Redesigning a minibinder for a DUF6870 domain-containing protein

The target is a DUF6870 domain-containing protein from Eubacteriales.

Target sequence: MKMTNENHIRIDGETLAAELGYDNLLEMRMELSRMSNMRPGELKPEDLTELTEIEVDETLTEEQQVLSLLRQTRNPYYYRYEGMIVTISDNGRKQLEHFLSECLFGE

Starting binder sequence: QSAAERFERDFRQADVGGLGEVYRRKPNGEVEPLFSDGPLPEEELPEDDNLRAMLALLRLIRVAKRAEREAAQ

Folding the sequences together gives this model.
């Protein structure tokens, strides 16, 4: 054990918001919350990312893998595969939204 | 077997912690549940297990990528 662990990588939410096309952090936060609450019937397939087009780097930390998903997806809660809509359950989406709030917005 | 059928088989065998759901859009535009893995979703959320949903999501992605590669062979 050598170096002190003072470099906690923080997610620069403002930079991420700009990369994803939002005007600011607040706008990204509102959009992520809205997407988390959408019902499957409200989704347009063309607005969803094809699940197999997402690249997963298993060497990343779990937090970094979620950030990679945010960069690769328009809606991080719902995906498309062979005409199907694939997602995690309502409880899982709440957990993911909470995690994203902590990582991106300091909550 | 199609990629979708292979995905369903692999999905049911994957341990996604009961957090995975798959829906189908019918020709009339109506969306219905198709299958899921695990117990009822209204169970209590673990207070300090925010990563479980992310792990389930990552597993779903890996299952889909495997199923599509196998179907393309």
């Amino acid at each position: 054990m050598k170096m002190t662990n003072e470099n906690h990588i923080r997610i620069d939410g403002e930079t991420l918001a700009a990369e994803l096309g939002y005007d600011n952090l607040l706008e990204m936060r509102m959009e992520l919350s809205r997407m988390s609450n959408m019902r499957p019937g409200e989704l347009k397939p063309e607005d969803l990312t094809e699940l197999t087009e997402i690249e997963v780097d298993e060497t990343l930390t779990e937090e970094q893998q979620v950030l990679s998903l945010l960069r690769q997806t328009r809606n991080p809660y719902y995906y498309r595969y062979e005409g199907m809509i694939v997602t995690i359950s309502d409880n899982g989406r709440k957990q993911l939204e909470h995690f994203l709030s902590e990582c991106l917005f300091g909550e | 077997q199609s990629a979708a059928e292979r995905f369903e088989r692999d999905f049911r065998q994957a341990d996604v912690g009961g957090l995975g759901e798959v829906y189908r859009r019918k020709p009339n535009g109506e969306v219905e549940p198709l299958f899921s893995d695990g117990p009822l979703p209204e169970e209590e959320l673990p207070e300090d297990d925010n990563l479980r949903a992310m792990l389930a999501l990552l597993r779903l992605i890996r299952v889909a990528k495997r199923a599509e590669r196998e179907a393309a062979q």

All structures and binding outcomes here are computed rather than measured.

Step 1. The likely effect of P46R and I61E, made together, is that binding gets weaker. The binder's loop residue Pro46 has no lasting contact with the target, but Ile61, in its second helix, nestles among the target's Leu51, Ile54 and Val56. A glutamate there would bring a charge into a greasy patch, a plausible cause of the decline. However, the variant cannot be placed reliably on the target, and neither replacement is tested alone. The starting design remains the template, the best design so far and the base for the next step.

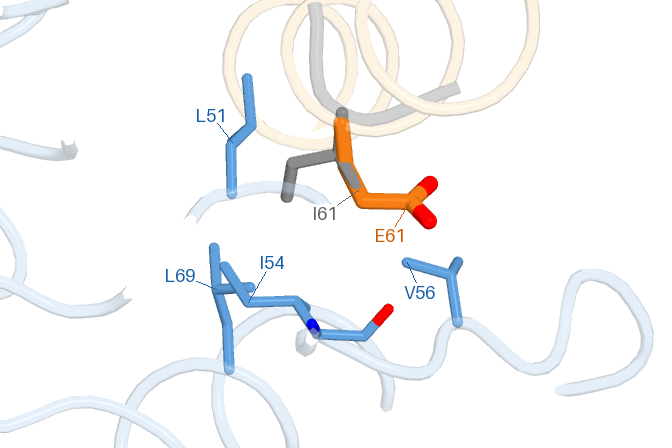
I61E near the target's Leu51, Ile54, Val56 and Leu69, with the old side chain in gray, the new one in orange and target residues in blue. The close-ups each come from a single predicted structure, whose polar contacts are dashed; the text follows the consensus of the predictions, so the two can differ.

Step 2. The binder is modified through R52A, and its predicted affinity holds about steady. Arg52, in the second helix, only grazes the target's Gln95, and alanine makes no consistent contact. The long, charged side chain apparently contributes little here. The template keeps Arg52.

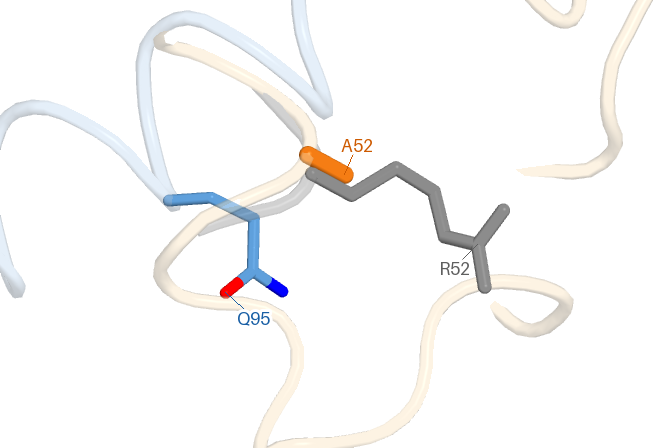
R52A beside the target's Gln95.

Step 3. Introducing M54Q into the binder raises its predicted affinity. Met54, in the second helix, lies against the target's Val66, Leu96 and Phe99. Glutamine, similar in length but polar at the tip, keeps Val66 and Phe99 and loses Leu96. Meanwhile the binder's Leu58 picks up the target's Glu62 and Val66, and its Leu60 reaches Val86, although some contacts elsewhere drop away. A polar group has no obvious advantage on this hydrophobic surface, so the gain may come from a small resettling of the helix. M54Q joins the template.

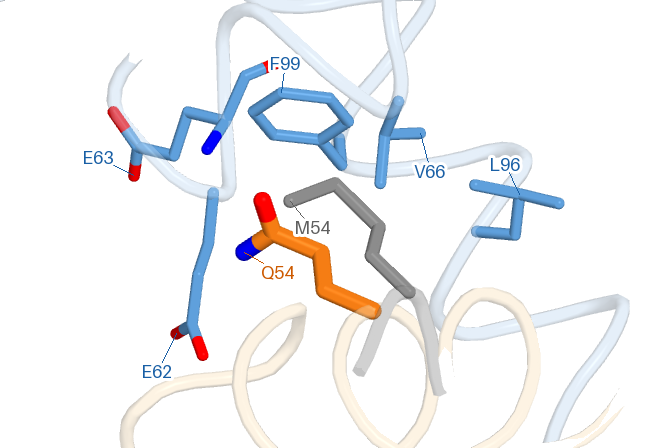
M54Q among the target's Glu62, Glu63, Val66, Leu96 and Phe99.

Step 4. The predicted affinity conferred by L60R trails that of the template by a wide margin. The binder's Leu60, also in the second helix, rests on Val86 in a strand of the target. With arginine, no trustworthy bound structure emerges. A reasonable inference is that a long, charged side chain fits poorly where leucine covers a nonpolar surface. Leu60 stays.

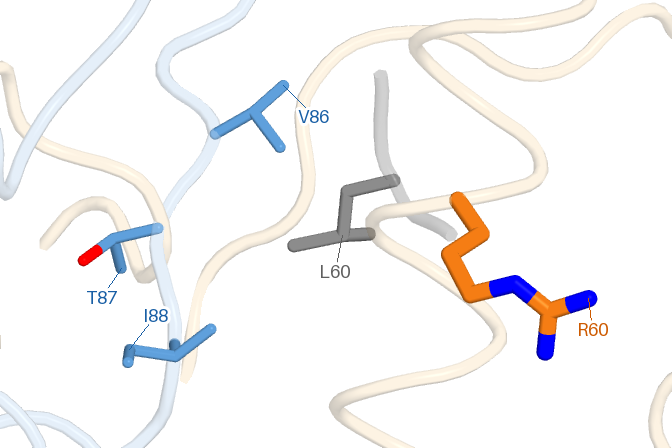
L60R near the target's Val86, Thr87 and Ile88, with the variant laid onto the earlier design's pose.

Step 5. Predicted binding to the target after V22Y: sharply reduced. Val22 sits in the binder's first strand and touches the target's Met84 and Val86, while its neighbors Glu21 and Tyr23 form backbone hydrogen bonds with that same target strand. The variant's placement is too uncertain to read contacts from, but a tyrosine ring may be too bulky to let the strands pair closely. The template keeps Val22.

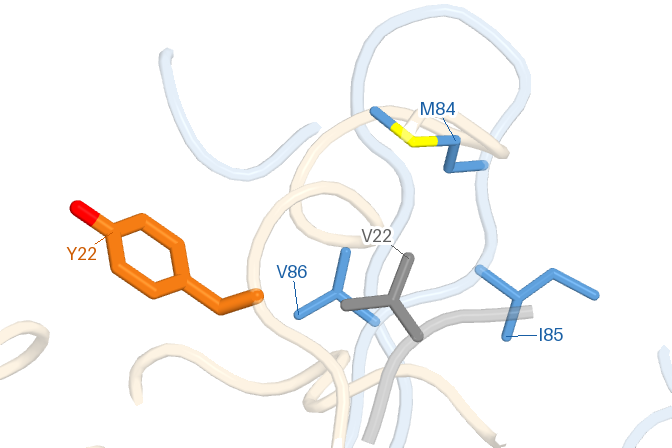
V22Y near the target's Met84, Ile85 and Val86, with the variant laid onto the earlier design's pose.

Step 6. Introduce E21Y and what you get is a steep decline in predicted binding. The binder's Glu21 pairs backbone to backbone with the target's Thr87 and leans against Ser89. Tyrosine could in principle make the same backbone bond, so the trouble presumably lies in trading a flexible, charged side chain for a rigid ring. With no dependable model of the complex, the cause stays open. Glu21 is retained.

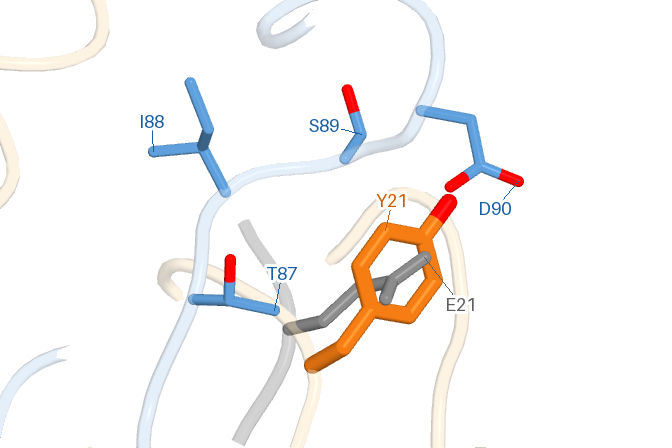
E21Y alongside the target's Thr87, Ile88, Ser89 and Asp90.

Step 7. The likely effect of L34K is that binding gets weaker. Leu34, in the binder's second strand, touches the target's Met84, and so does lysine. New contacts even appear elsewhere, including a hydrogen bond from the binder's Glu68 to the target's Tyr81, so the contacts alone do not explain the loss. Perhaps lysine's slim chain and charged tip shelter a methionine less well than branched, nonpolar leucine does. The template is unchanged.

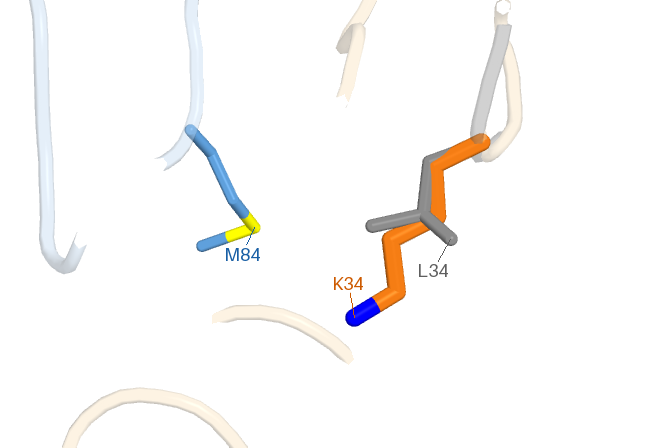
L34K next to the target's Met84.

Step 8. The binder is modified through L55R, and its predicted affinity rises. Leu55, in the second helix, lies against the target's Glu62, offering that acid only a hydrocarbon surface. Arginine preserves the contact and adds a salt bridge, which probably accounts for the gain. Farther away, the binder's Arg25 forms a backbone hydrogen bond with the target's Gly83, and some packing contacts shift. L55R is carried forward.

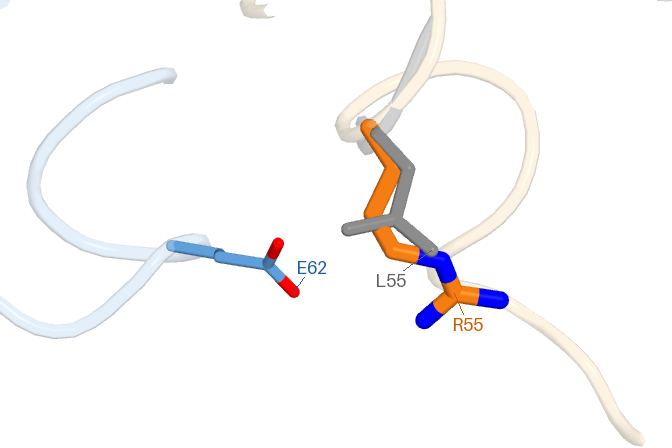
L55R with the target's Glu62.

Step 9. Introducing G20Y and E68T together raises the binder's predicted affinity. Gly20, in the first strand, has no side chain and merely skims the target's Thr87 and Ile88, whereas tyrosine lies across the nonpolar Val86 and Ile88. Glu68, near the end of the second helix, touches the target's Thr52 and hydrogen-bonds to Tyr81, but sits close to the like charge of Glu82. Threonine gives up Thr52, removes that charge and bonds to Tyr81 through both backbone and side chain. Added packing and reduced repulsion could each help, and their shares cannot be separated. Both replacements enter the template.

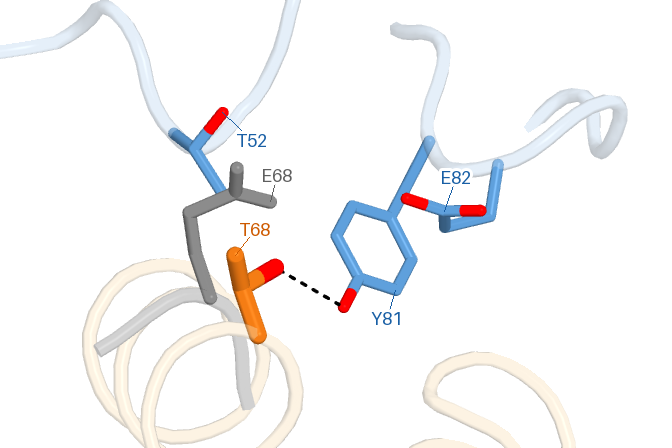
E68T near the target's Thr52, Tyr81 and Glu82.

Step 10. The predicted affinity conferred by A53V roughly equals that of the template. Ala53, in the second helix, touches the target's Leu96, and valine extends the contact to Gly92 and Gln95. Elsewhere, the backbone of the binder's Glu47 loses its hydrogen bond to the target's His8. There seems to be room for a slightly larger side chain, but no net reward for it. Ala53 stays.

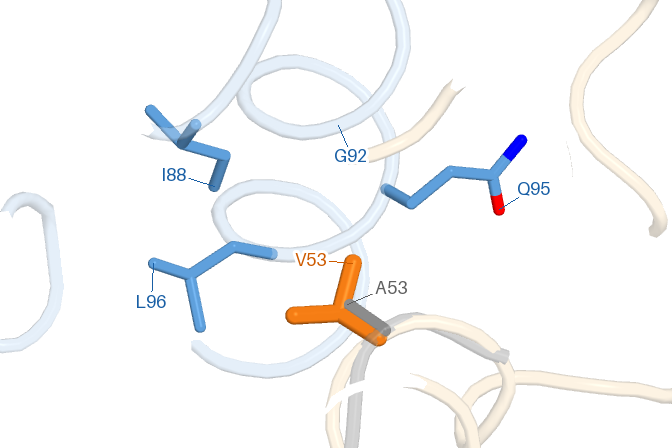
A53V among the target's Ile88, Gly92, Gln95 and Leu96.

Step 11. Predicted binding to the target after P46E: essentially unchanged. In the current template, the loop residue Pro46 just brushes the target's His98, and glutamate finds no stable partner. Nearby, the binder's Leu40 gains the target's Asn91 while its Leu45 loses His98. This position looks peripheral, which fits the suspicion that I61E caused the decline in step 1, though arginine itself remains untested alone. The template keeps Pro46.

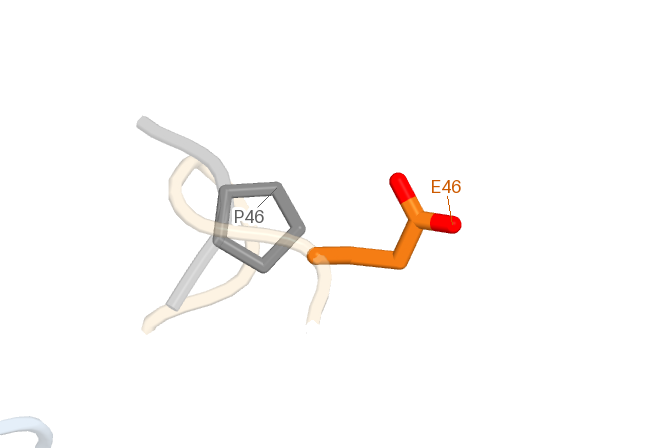
P46E, with the old binder laid onto the new pose and no target residue close enough to be drawn.

Step 12. Introduce L19A and what you get is a decline in predicted binding. Leu19, in the loop leading into the binder's first strand, hydrogen-bonds through its backbone to the target's Ser89 and touches Asn91 and Gly92. Alanine retains only the backbone-to-backbone bond with Ser89. The binder's adjacent Gly18 and Tyr20 also lose their contacts with the target's Ser89 and Val86, respectively, and a new salt bridge from its Glu21 to the target's Arg93 evidently fails to compensate. Leucine's bulk probably helps seat this end of the strand, and it stays.

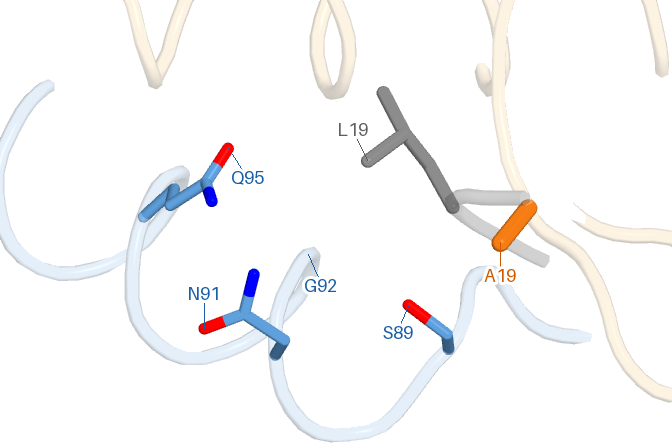
L19A near the target's Ser89, Asn91, Gly92 and Gln95.

Step 13. The likely effect of L51F with I61V is that binding gets neither stronger nor weaker. The binder's Leu51, early in the second helix, touches the target's Asn7, His8, Ile9 and Glu62. Phenylalanine keeps Ile9 and trades the others for Val66 and Phe99. At binder position 61, isoleucine now touches the target's Ile54, while valine touches both Ile54 and Val56. Both replacements preserve hydrophobic character, which may be why the pair is tolerated, although opposing effects could also cancel. Neither is kept.

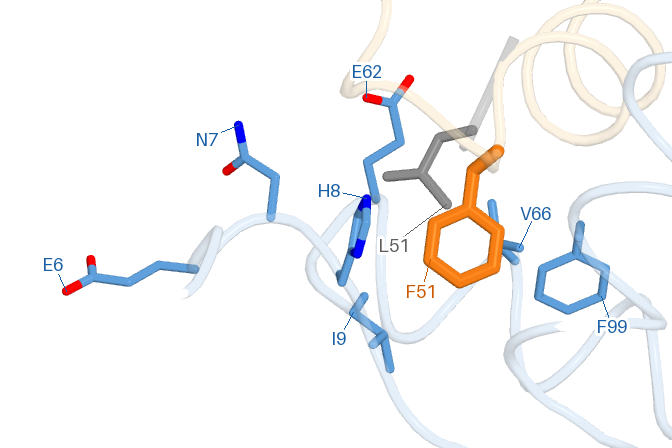
L51F among the target's Glu6, Asn7, His8, Ile9, Glu62, Val66 and Phe99.

Step 14. The binder is modified through L51Q and A67Y, and its predicted affinity falls sharply. Glutamine at binder position 51 abandons the target's Asn7, His8, Ile9 and Glu62 for Glu63 and Phe99. At position 67, late in the same helix, alanine and tyrosine alike make only glancing contact with the target's Tyr81. Losing a hydrophobic partner for Ile9, which both leucine and phenylalanine supply, is a plausible explanation, but the bulky new tyrosine cannot be ruled out. The template takes neither replacement.

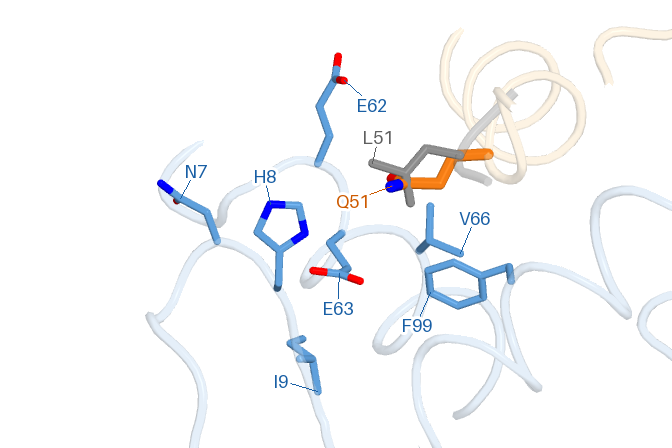
L51Q among the target's Asn7, His8, Ile9, Glu62, Glu63, Val66 and Phe99.

Step 15. Introducing F7H into the binder greatly lowers its predicted affinity. Phe7, in the first helix, fits into a hydrophobic cluster formed by the target's Leu51, Tyr81, Met84 and Val86. Histidine keeps Tyr81 and Met84 and reaches Glu82, but lets go of Leu51 and Val86. Its smaller, more polar ring appears to be a poor filling for this site, even though the binder's Phe11 now touches Val86. Phe7 is retained.

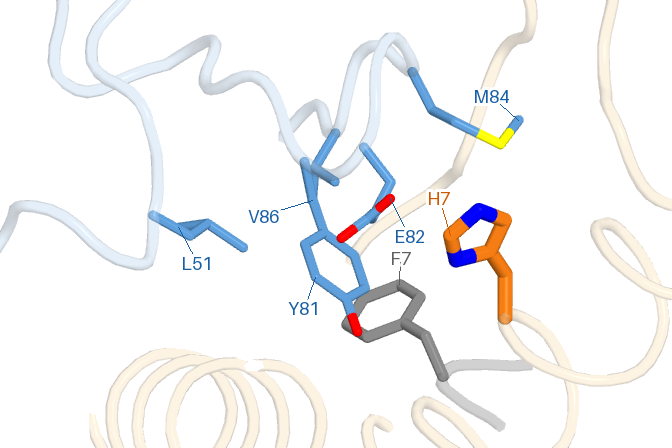
F7H among the target's Leu51, Tyr81, Glu82, Met84 and Val86.

Step 16. The predicted affinity conferred by Q54M, which restores the original residue, is about equal to that of the template. The binder's Gln54 now touches the target's Val66, and methionine adds Leu69 and Leu70, while the binder's Glu47 and Leu51 lose contact with the target's His8. The advantage of glutamine in step 3 therefore seems to depend on the surrounding design, since either side chain serves here. Gln54 stays.

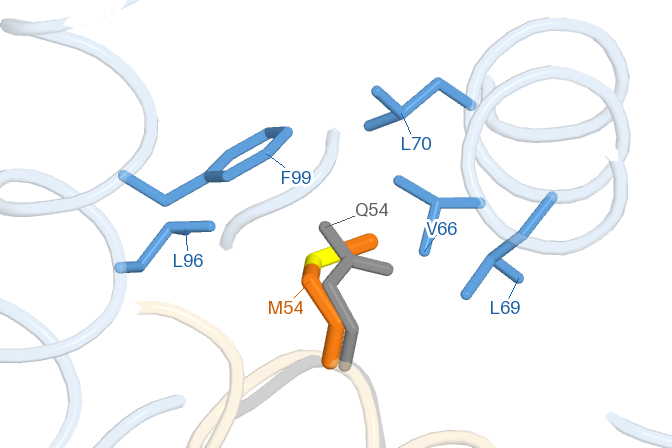
Q54M among the target's Val66, Leu69, Leu70, Leu96 and Phe99.

The best design overall is the template from step 9, carrying G20Y, M54Q, L55R and E68T. It is predicted to bind far better than the starting design, and its interface is modelled with confidence.

Final binder sequence: QSAAERFERDFRQADVGGLYEVYRRKPNGEVEPLFSDGPLPEEELPEDDNLRAQRALLRLIRVAKRATREAAQ

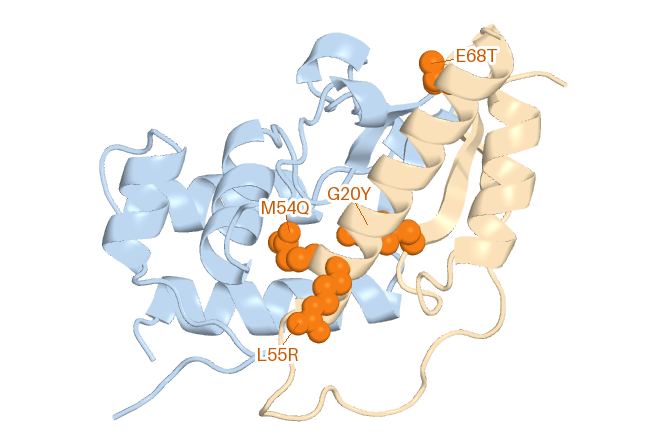
The whole final complex, with the target in pale blue, the binder in pale orange and side chains that differ from the start as orange spheres.

For this target, the predictions favor a binder that pairs a strand with the target's Ile85 to Ser89 and covers the nearby nonpolar surface. Binder positions 19 to 23 carry the pairing, doing best with a substantial leucine at 19, glutamate at 21 and a compact valine at 22. Tyrosine at 20 covers the target's Val86 and Ile88, though its benefit is seen only together with E68T. Phenylalanine at binder position 7 and leucine at 34 suit the patch around the target's Met84.

Along the binder's second helix, the predictions favor leucine at 60, probably hydrophobic residues at 51 and 61, and arginine at 55 to meet the target's Glu62. A neutral hydrogen-bonding residue at 68 appears to suit the target's Tyr81 and Glu82. Binder positions 46, 52, 53 and 54 accept the alternatives tried singly. The things to avoid are tyrosine at 21 or 22, shrinking Leu19, and polar or charged side chains at 7, 34 and 60, and possibly at 51 and 61.